Designing a minibinder for a Gmad2 immunoglobulin-like domain

The target is a Gmad2 immunoglobulin-like domain-containing protein from Bacillaceae, possibly a single domain of it.

Target sequence: MIRDNQVIAGYARAFEANVLYQVVDDNEVVVTNETFTTAEYGAPSYSRFRDSIRFDRQPTTNRGELLGYTRSAMDGSIQDLVQTRVFFG

Starting binder sequence: QAWVPFRGRQSIRPEGPAYIYLEDEEDPAYNERLRALLEKLVAKLNAGEPVKVTVREEDDDGWVTFYYKVD

The predicted pose of the binder on its target:
């Protein structure tokens, strides 16, 4: 289960070390607005990131998804998308 | 490609762009174990070494445990 101030951590190979994430609920309410965090190094190295997420809005369902991704420097499209199930309680 | 979620089925690819987990503030041993596993994987990837990741799920009364093998 996650709540405000949940710590996320991991390793990423990200252009300019720019790791993006957001949290949405099953009603498509954006619980955590798109947020940038910085890994230790940019691509091509995998390196560690760690951040505390903020709830910008209360979830309206008891479950949702954490989305991790990068954005293309060319057209801003989402790339490298990873989705994982989360529960709000 | 795959991130490594803390609480769920994981699909880990050796060449994935990222591996991510949720820390459990009430279980620091779990956090350290998962970090250590991912550090081993990432060290091989950064060194350009071949990596094979195997994921196995066990369901024990609704609890899912992931097991990883890094070769």
């Amino acid at each position: 289960m996650i709540r405000d101030n949940q710590v996320i951590a991991g390793y990423a190979r990200a252009f300019e070390a720019n790791v993006l994430y957001q949290v949405v609920d099953d009603n498509e309410v954006v619980v955590t607005n798109e947020t940038f965090t910085t890994a230790e190094y940019g691509a091509p190295s995998y390196s560690r990131f760690r951040d505390s997420i903020r709830f910008d809005r209360q979830p309206t369902t008891n479950r949702g998804e954490l989305l991790g991704y990068t954005r293309s420097a060319m057209d801003g499209s989402i790339q490298d998308l990873v989705q994982t199930r989360v529960f709000f309680g | 490609q795959a991130w490594v979620p803390f609480r769920g089925r994981q699909s880990i690819r050796p060449e994935g762009p990222a591996y991510i987990y949720l820390e459990d503030e009430e279980d620091p041993a779990y956090n350290e174990r998962l970090r250590a596993l991912l550090e081993k994987l990432v060290a091989k990837l950064n060194a350009g070494e071949p990596v094979k990741v195997t994921v196995r799920e066990e369901d024990d009364d609704g609890w899912v445990t992931f097991y990883y093998k890094v070769d």

All structures and outcomes here are computed predictions, not experimental measurements.

Round 1 makes I20L, E23P and V42S in the binder. I20, in its second strand, rests on the target's F49, and V42, in its helix, on the target's Y11 and Y46. Just past the strand, E23 hydrogen bonds through its backbone to the target's Q6 and V7 and forms salt bridges with R48 and R50. The design ranks far lower than the start. L20 adds the target's L66, but S42 loses Y46, and P23 loses both salt bridges and the V7 bond. Proline has neither a charge nor a backbone NH, making it a likely culprit.

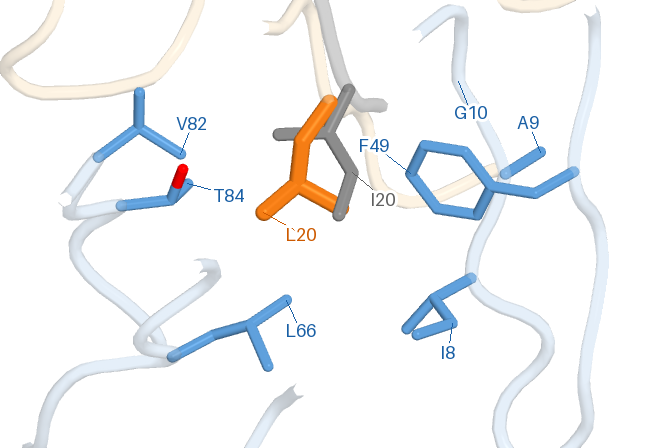
I20L near the target's F49 and L66, with the old side chain gray, the new one orange and target residues blue. Dashes in these pictures mark polar contacts in a single prediction; the text goes by what most predictions agree on, which may be fewer bonds.

Round 2 combines I20L with Y21M and E39R. Binder Y21 pairs with the target's A9, covers G10 and hydrogen bonds to R48, while E39, on the helix, hydrogen bonds to the target's Y11. Together these are expected to hurt. M21 gives up G10 and R48, and R39 only grazes Y11. Those losses probably outweigh the reach of L20 to the target's L66 and V82.

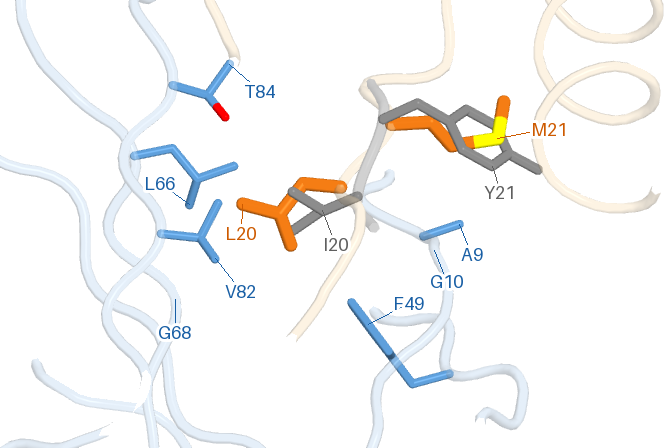
I20L and Y21M with the target's A9, G10, F49, L66 and V82.

Round 3 tries E15D, E25M and L45I. Of the two loop glutamates, E15 brushes the target's R13 and Y46, and E25 forms a salt bridge with its R3; helical L45 leans on its Y46. The ranking is essentially unchanged, and the start remains the running best. D15 and I45 behave like their predecessors, while M25 makes no lasting contact, suggesting that the R3 salt bridge is dispensable.

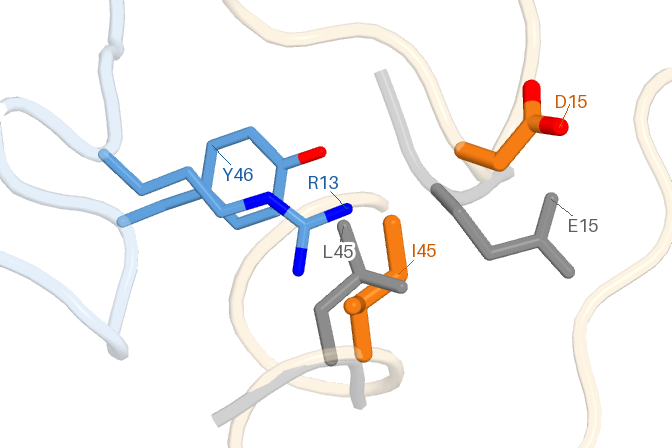
E15D and L45I beside the target's R13 and Y46.

In round 4 the substitutions are A18L, I20T and L45F. Strand residue A18 touches the target's A12, I20 its F49 and L45 its Y46. The result is expected to be a weaker binder. L18 reaches a largely hydrophobic patch including the target's V19, F49, Y69 and V82, and F45 adds R13, but T20 hardly engages anything. A smaller, polar side chain against F49 may cost more than the others recover.

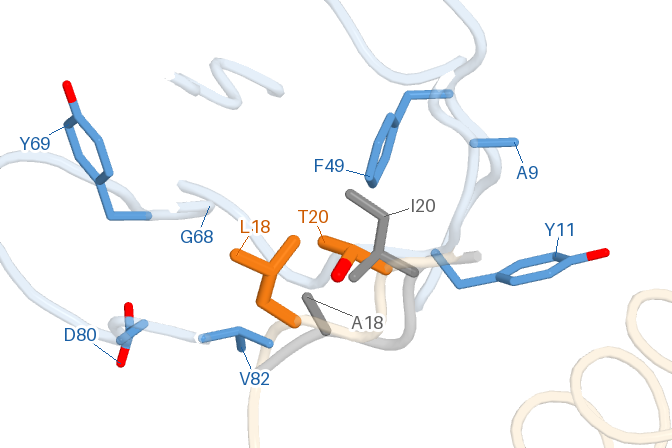
A18L and I20T among the target's F49, G68, Y69 and V82.

Round 5 brings E15R, I20L and N46W. E15 is peripheral and I20 sits on the target's F49, while N46, on the binder's helix, hydrogen bonds to the backbone of the target's Y46. This design ranks lower. W46 lies on the target's P44 and S45 without that bond, binder E39 loses its bond to Y11, and R15 makes little contact. L20 again reaches the target's L66, but it has appeared only in lower-ranking combinations, so its own effect is unresolved.

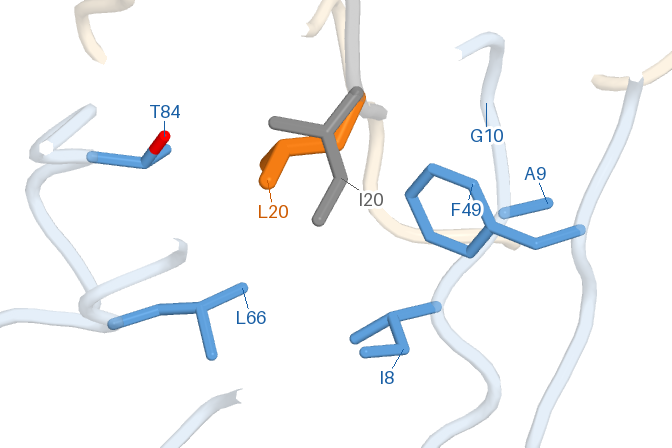
I20L with the target's I8, F49 and L66.

Round 6 introduces G8S, A18I and W63Y. Neither G8, in a loop, nor W63, in the fourth strand, holds a steady contact, and A18 touches just the target's A12. The combination is expected to help and becomes the running best. I18 settles against the target's Y69 and V82, S8 hydrogen bonds to the backbone of its Q83, and Y63 bonds to its E65 while lying on T84 and R85. A branched hydrocarbon suits the Y69 and V82 surface, though any of the three could supply the gain.

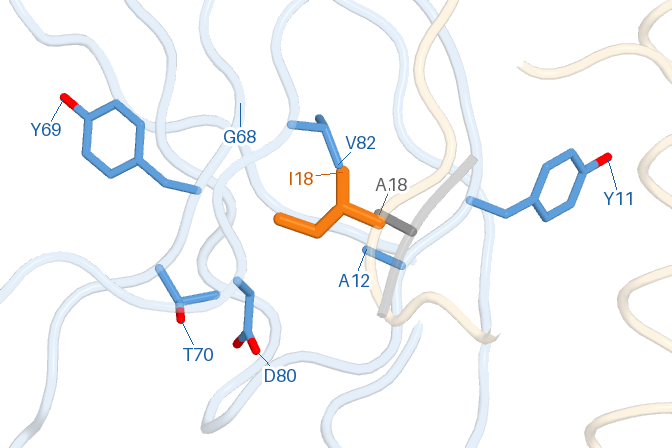
A18I near the target's A12, Y69 and V82.

Round 7 tests Y21W and Y63W, the latter a reversion. Y21 covers the target's A9 and G10, and Y63 meets its E65, T84 and R85. The pair is expected to hurt. W21 keeps its contacts and adds the target's Y11, but W63 trades all three partners for F87, and binder S8 loses its bond to Q83. This hints that Y63 is useful, although the larger ring at 21 could also be responsible.

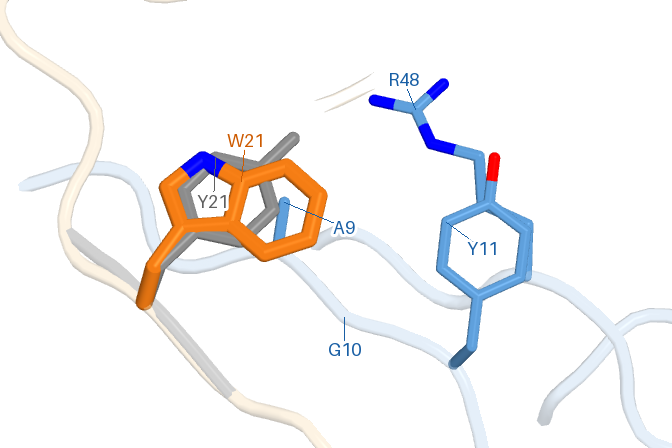
Y21W over the target's A9, G10 and Y11.

Round 8 pairs Y21F, over the target's A9 and G10, with D61H, at a loop aspartate that forms salt bridges with the target's R63 and R85. The design ranks level with the running best and is not kept. F21 preserves the packing, while H61 makes no stable contact. Apparently both the tyrosine hydroxyl and these salt bridges can be spared here.

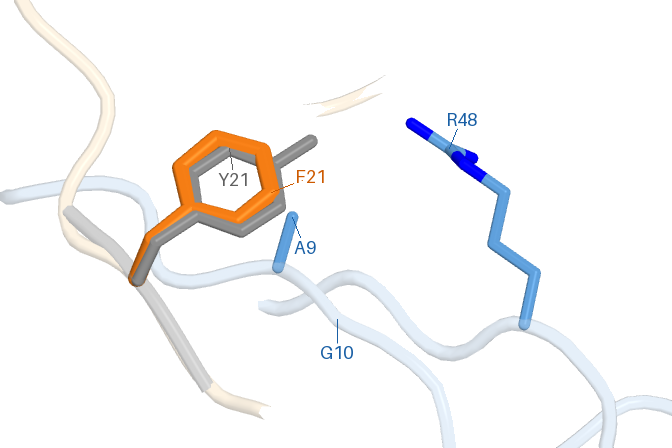
Y21F beside the target's A9, G10 and R48.

Round 9 makes E15V, N46Q and D61W. The backbone of E15 now bonds to the target's Y46, N46 bonds to that residue's backbone, and D61 pairs with the target's R63 and R85. No real change is expected, so the running best stands. Q46 keeps its bond and adds one to the target's P44, and W61 finds F87. V15 lets go, but binder G16 takes over the Y46 bond, so the exchanges may simply balance.

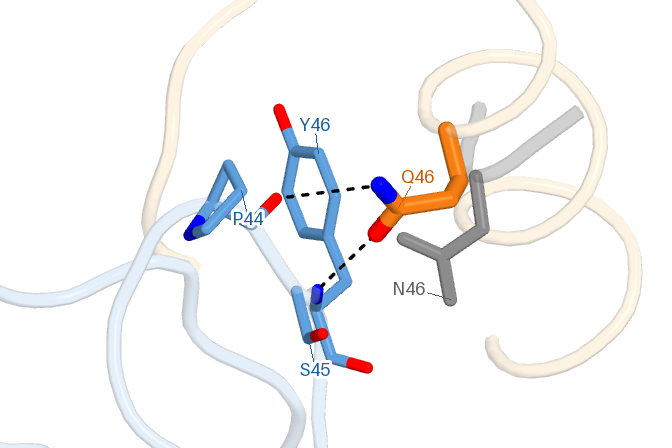
N46Q alongside the target's P44, S45 and Y46.

Round 10 applies Y21L, E23D and L38V. Y21 lies across the target's A9 and G10, E23 holds its Q6, V7, R48 and R50, and helical L38 touches its Y11. A weaker binder is expected. V38 still meets Y11, but L21 retains only its backbone pairing and D23 disengages altogether. Leucine lacks a flat face to lay over a glycine, and aspartate may be too short for the arginines.

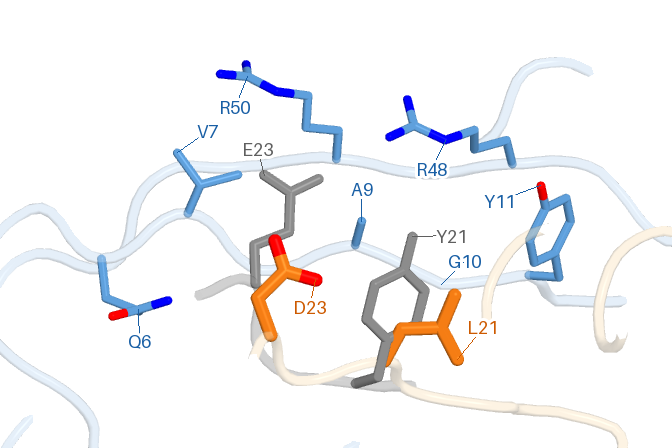
Y21L and E23D with the target's V7, A9, G10, R48 and R50.

Round 11 changes the helix with E39L and V42W. E39 hydrogen bonds to the target's Y11, and V42 nestles against its Y11 and Y46. The design ranks far lower. L39 still touches Y11 but cannot bond to it, while W42 contacts both tyrosines and bonds to the backbone of Y46. The contacts hardly explain so large a drop; perhaps tryptophan crowds a space suited to valine.

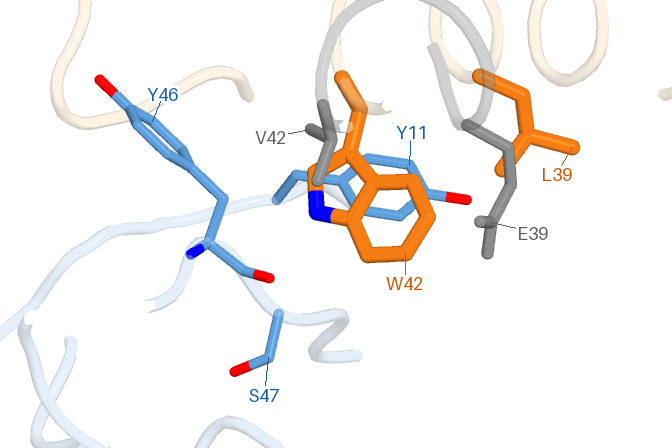
V42W and E39L against the target's Y11 and Y46.

Round 12 alters the loop before the second strand with S11N, E15M and P17T. S11 has no regular partner, the E15 backbone bonds to the target's Y46, and P17 pairs with its R13 and touches Y46 and D80. The ranking holds about steady, and nothing is carried forward. N11 and M15 stay clear of the target, while T17 gains a hydrogen bond to D80, possibly offset by lost packing on R13 and Y46.

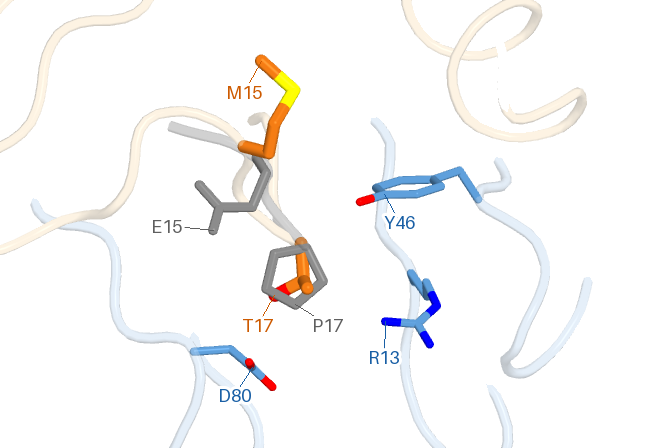
P17T and E15M near the target's R13, Y46 and D80.

Round 13 makes G16S and P17N in the same loop, where G16 skims the target's Y46 and P17 lies against its R13, Y46 and D80. This is expected to be a stronger binder and becomes the running best. The S16 backbone bonds to Y46, N17 keeps the backbone pairing while hydrogen bonding to both R13 and D80, and binder I18 now reaches the target's F49. An amide can donate and accept, which plausibly suits these oppositely charged partners, though S16 may share the credit.

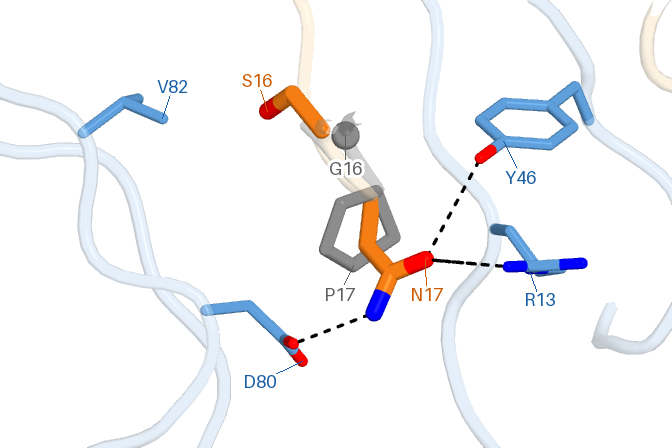
P17N and G16S with the target's R13, Y46 and D80.

Round 14 tries Q10E, N46D and E58D. Loop residue Q10 and third-strand E58 have no consistent contacts, and N46 bonds to the backbone of the target's Y46. The set is expected to hurt. D46 keeps that bond, and the other two remain unengaged. The contacts offer no clear explanation, though the added negative charge may be unfavorable.

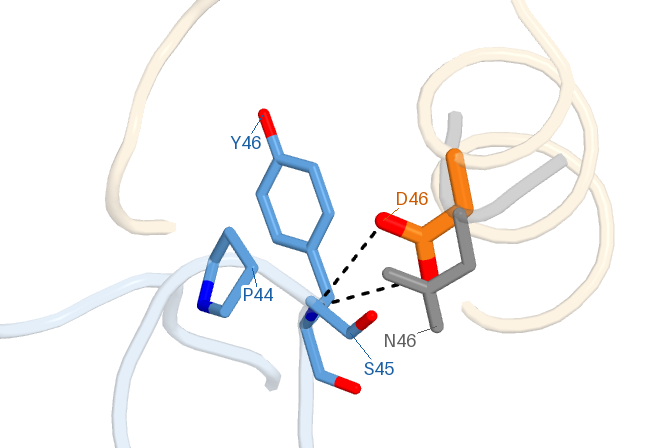
N46D next to the target's P44, S45 and Y46.

Round 15 combines Q10E with I12L, both at loop positions without a settled hold on the target. It ranks lower than the running best. E10 now touches the target's L81, and L12 stays free. Q10E is common to this round and the previous one, which casts suspicion on it without revealing a mechanism.

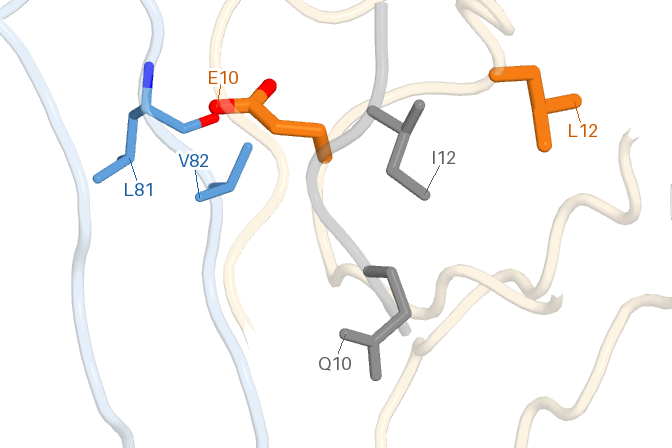
Q10E and I12L near the target's L81 and V82, with the old binder laid onto the new pose.

Round 16 introduces E23P and R35P. E23 binds the target's V7 backbone and its R48 and R50, while helical R35 sits against R48 despite their like charges. The design is expected to be a weaker binder. P23 again forfeits the V7 bond and the salt bridges, P35 loses contact, and binder E39 comes away from the target's Y11. Proline may distort the helix as well as cutting short the strand pairing.

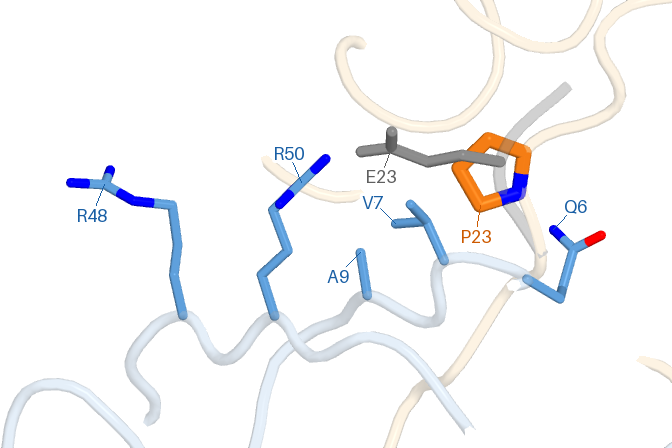
E23P with the target's Q6, V7, R48 and R50.

Round 17 makes L22K and E23D. L22, in the second strand, sits among the target's I2, Q6, L66 and V86, and E23 reaches its R48 and R50. These substitutions are expected to hurt. K22 loses L66 and V86, and D23 keeps the backbone bonds but neither salt bridge. A charge probably fits poorly in that hydrophobic patch, and aspartate again seems too short.

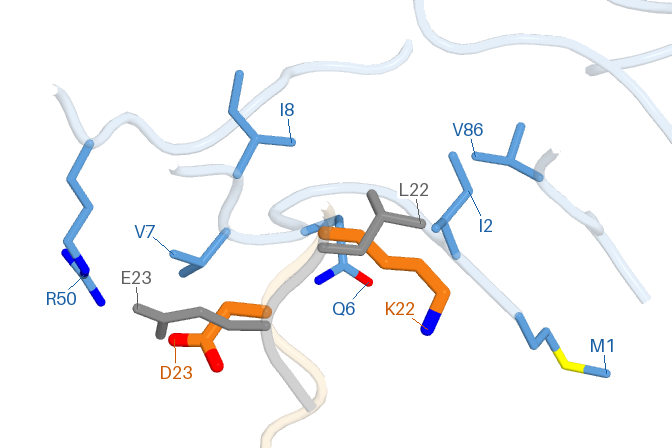
E23D and L22K near the target's I2, Q6, V7, R50 and V86.

Round 18 tests N17S, Y21I and L22W. N17 links the target's R13 and D80, Y21 contacts its A9, G10 and R48, and L22 occupies the patch around its L66 and V86. The design ranks lower. S17 loses the side-chain bond to R13, I21 keeps only its backbone pairing, and W22 misses L66. Each loss could contribute, and isoleucine, like leucine, appears unable to cover the surface the tyrosine did.

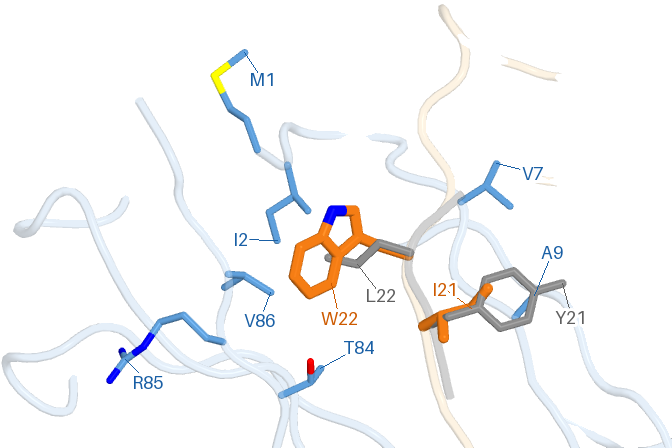
L22W and Y21I with the target's I2, A9 and V86.

Round 19 pairs R35E, at the arginine facing the target's R48, with R56K, at a third-strand position lacking steady contacts. The pair is expected to hurt. K56 stays unengaged, while E35 forms a salt bridge with R48 and a hydrogen bond to the target's Y11. However, binder Y21 and E23 lose their bonds to R48, and E39 its bond to Y11. The new glutamate seems to compete for partners that are already well served.

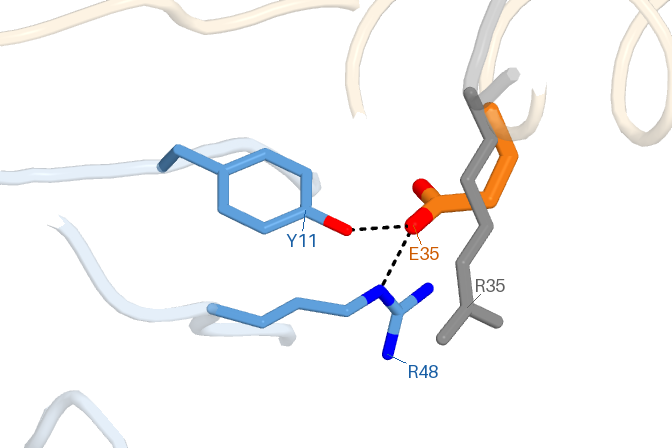
R35E beside the target's Y11 and R48.

The best design overall comes from round 13 and carries G8S, G16S, P17N, A18I and W63Y. It ranks far higher than the start, and its interface is predicted with confidence.

Final binder sequence: QAWVPFRSRQSIRPESNIYIYLEDEEDPAYNERLRALLEKLVAKLNAGEPVKVTVREEDDDGYVTFYYKVD

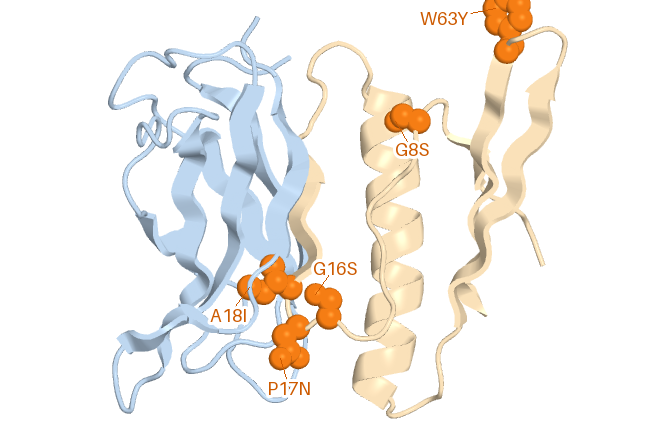
The final complex, with the target pale blue, the binder pale orange and side chains that differ from the start as orange spheres.

The predictions favor a binder whose residues 17 to 23 pair, backbone to backbone, with the target's R13, Y11, A9 and V7. Along that stretch, they favor asparagine at 17 for the target's R13 and D80, isoleucine at 18 and 20 for the surface around F49, tyrosine or phenylalanine at 21 over A9 and G10, leucine at 22 against L66 and V86, and glutamate at 23 for R48 and R50. The binder's helix covers the target's Y11 and Y46, preferably with glutamate at 39, a compact valine at 42 and an amide at 46. Binder positions 15, 25 and 61 look tolerant, while S8 and Y63 are not among the final design's main contacts.

The predictions disfavor proline or aspartate at binder position 23, a polar residue at 20, aliphatic side chains or tryptophan at 21, lysine or tryptophan at 22, serine or tryptophan at 42, and acids at 10 or 35. Since substitutions always came in groups, these preferences are inferences, best supported where the same loss recurs, as at 21 and 23.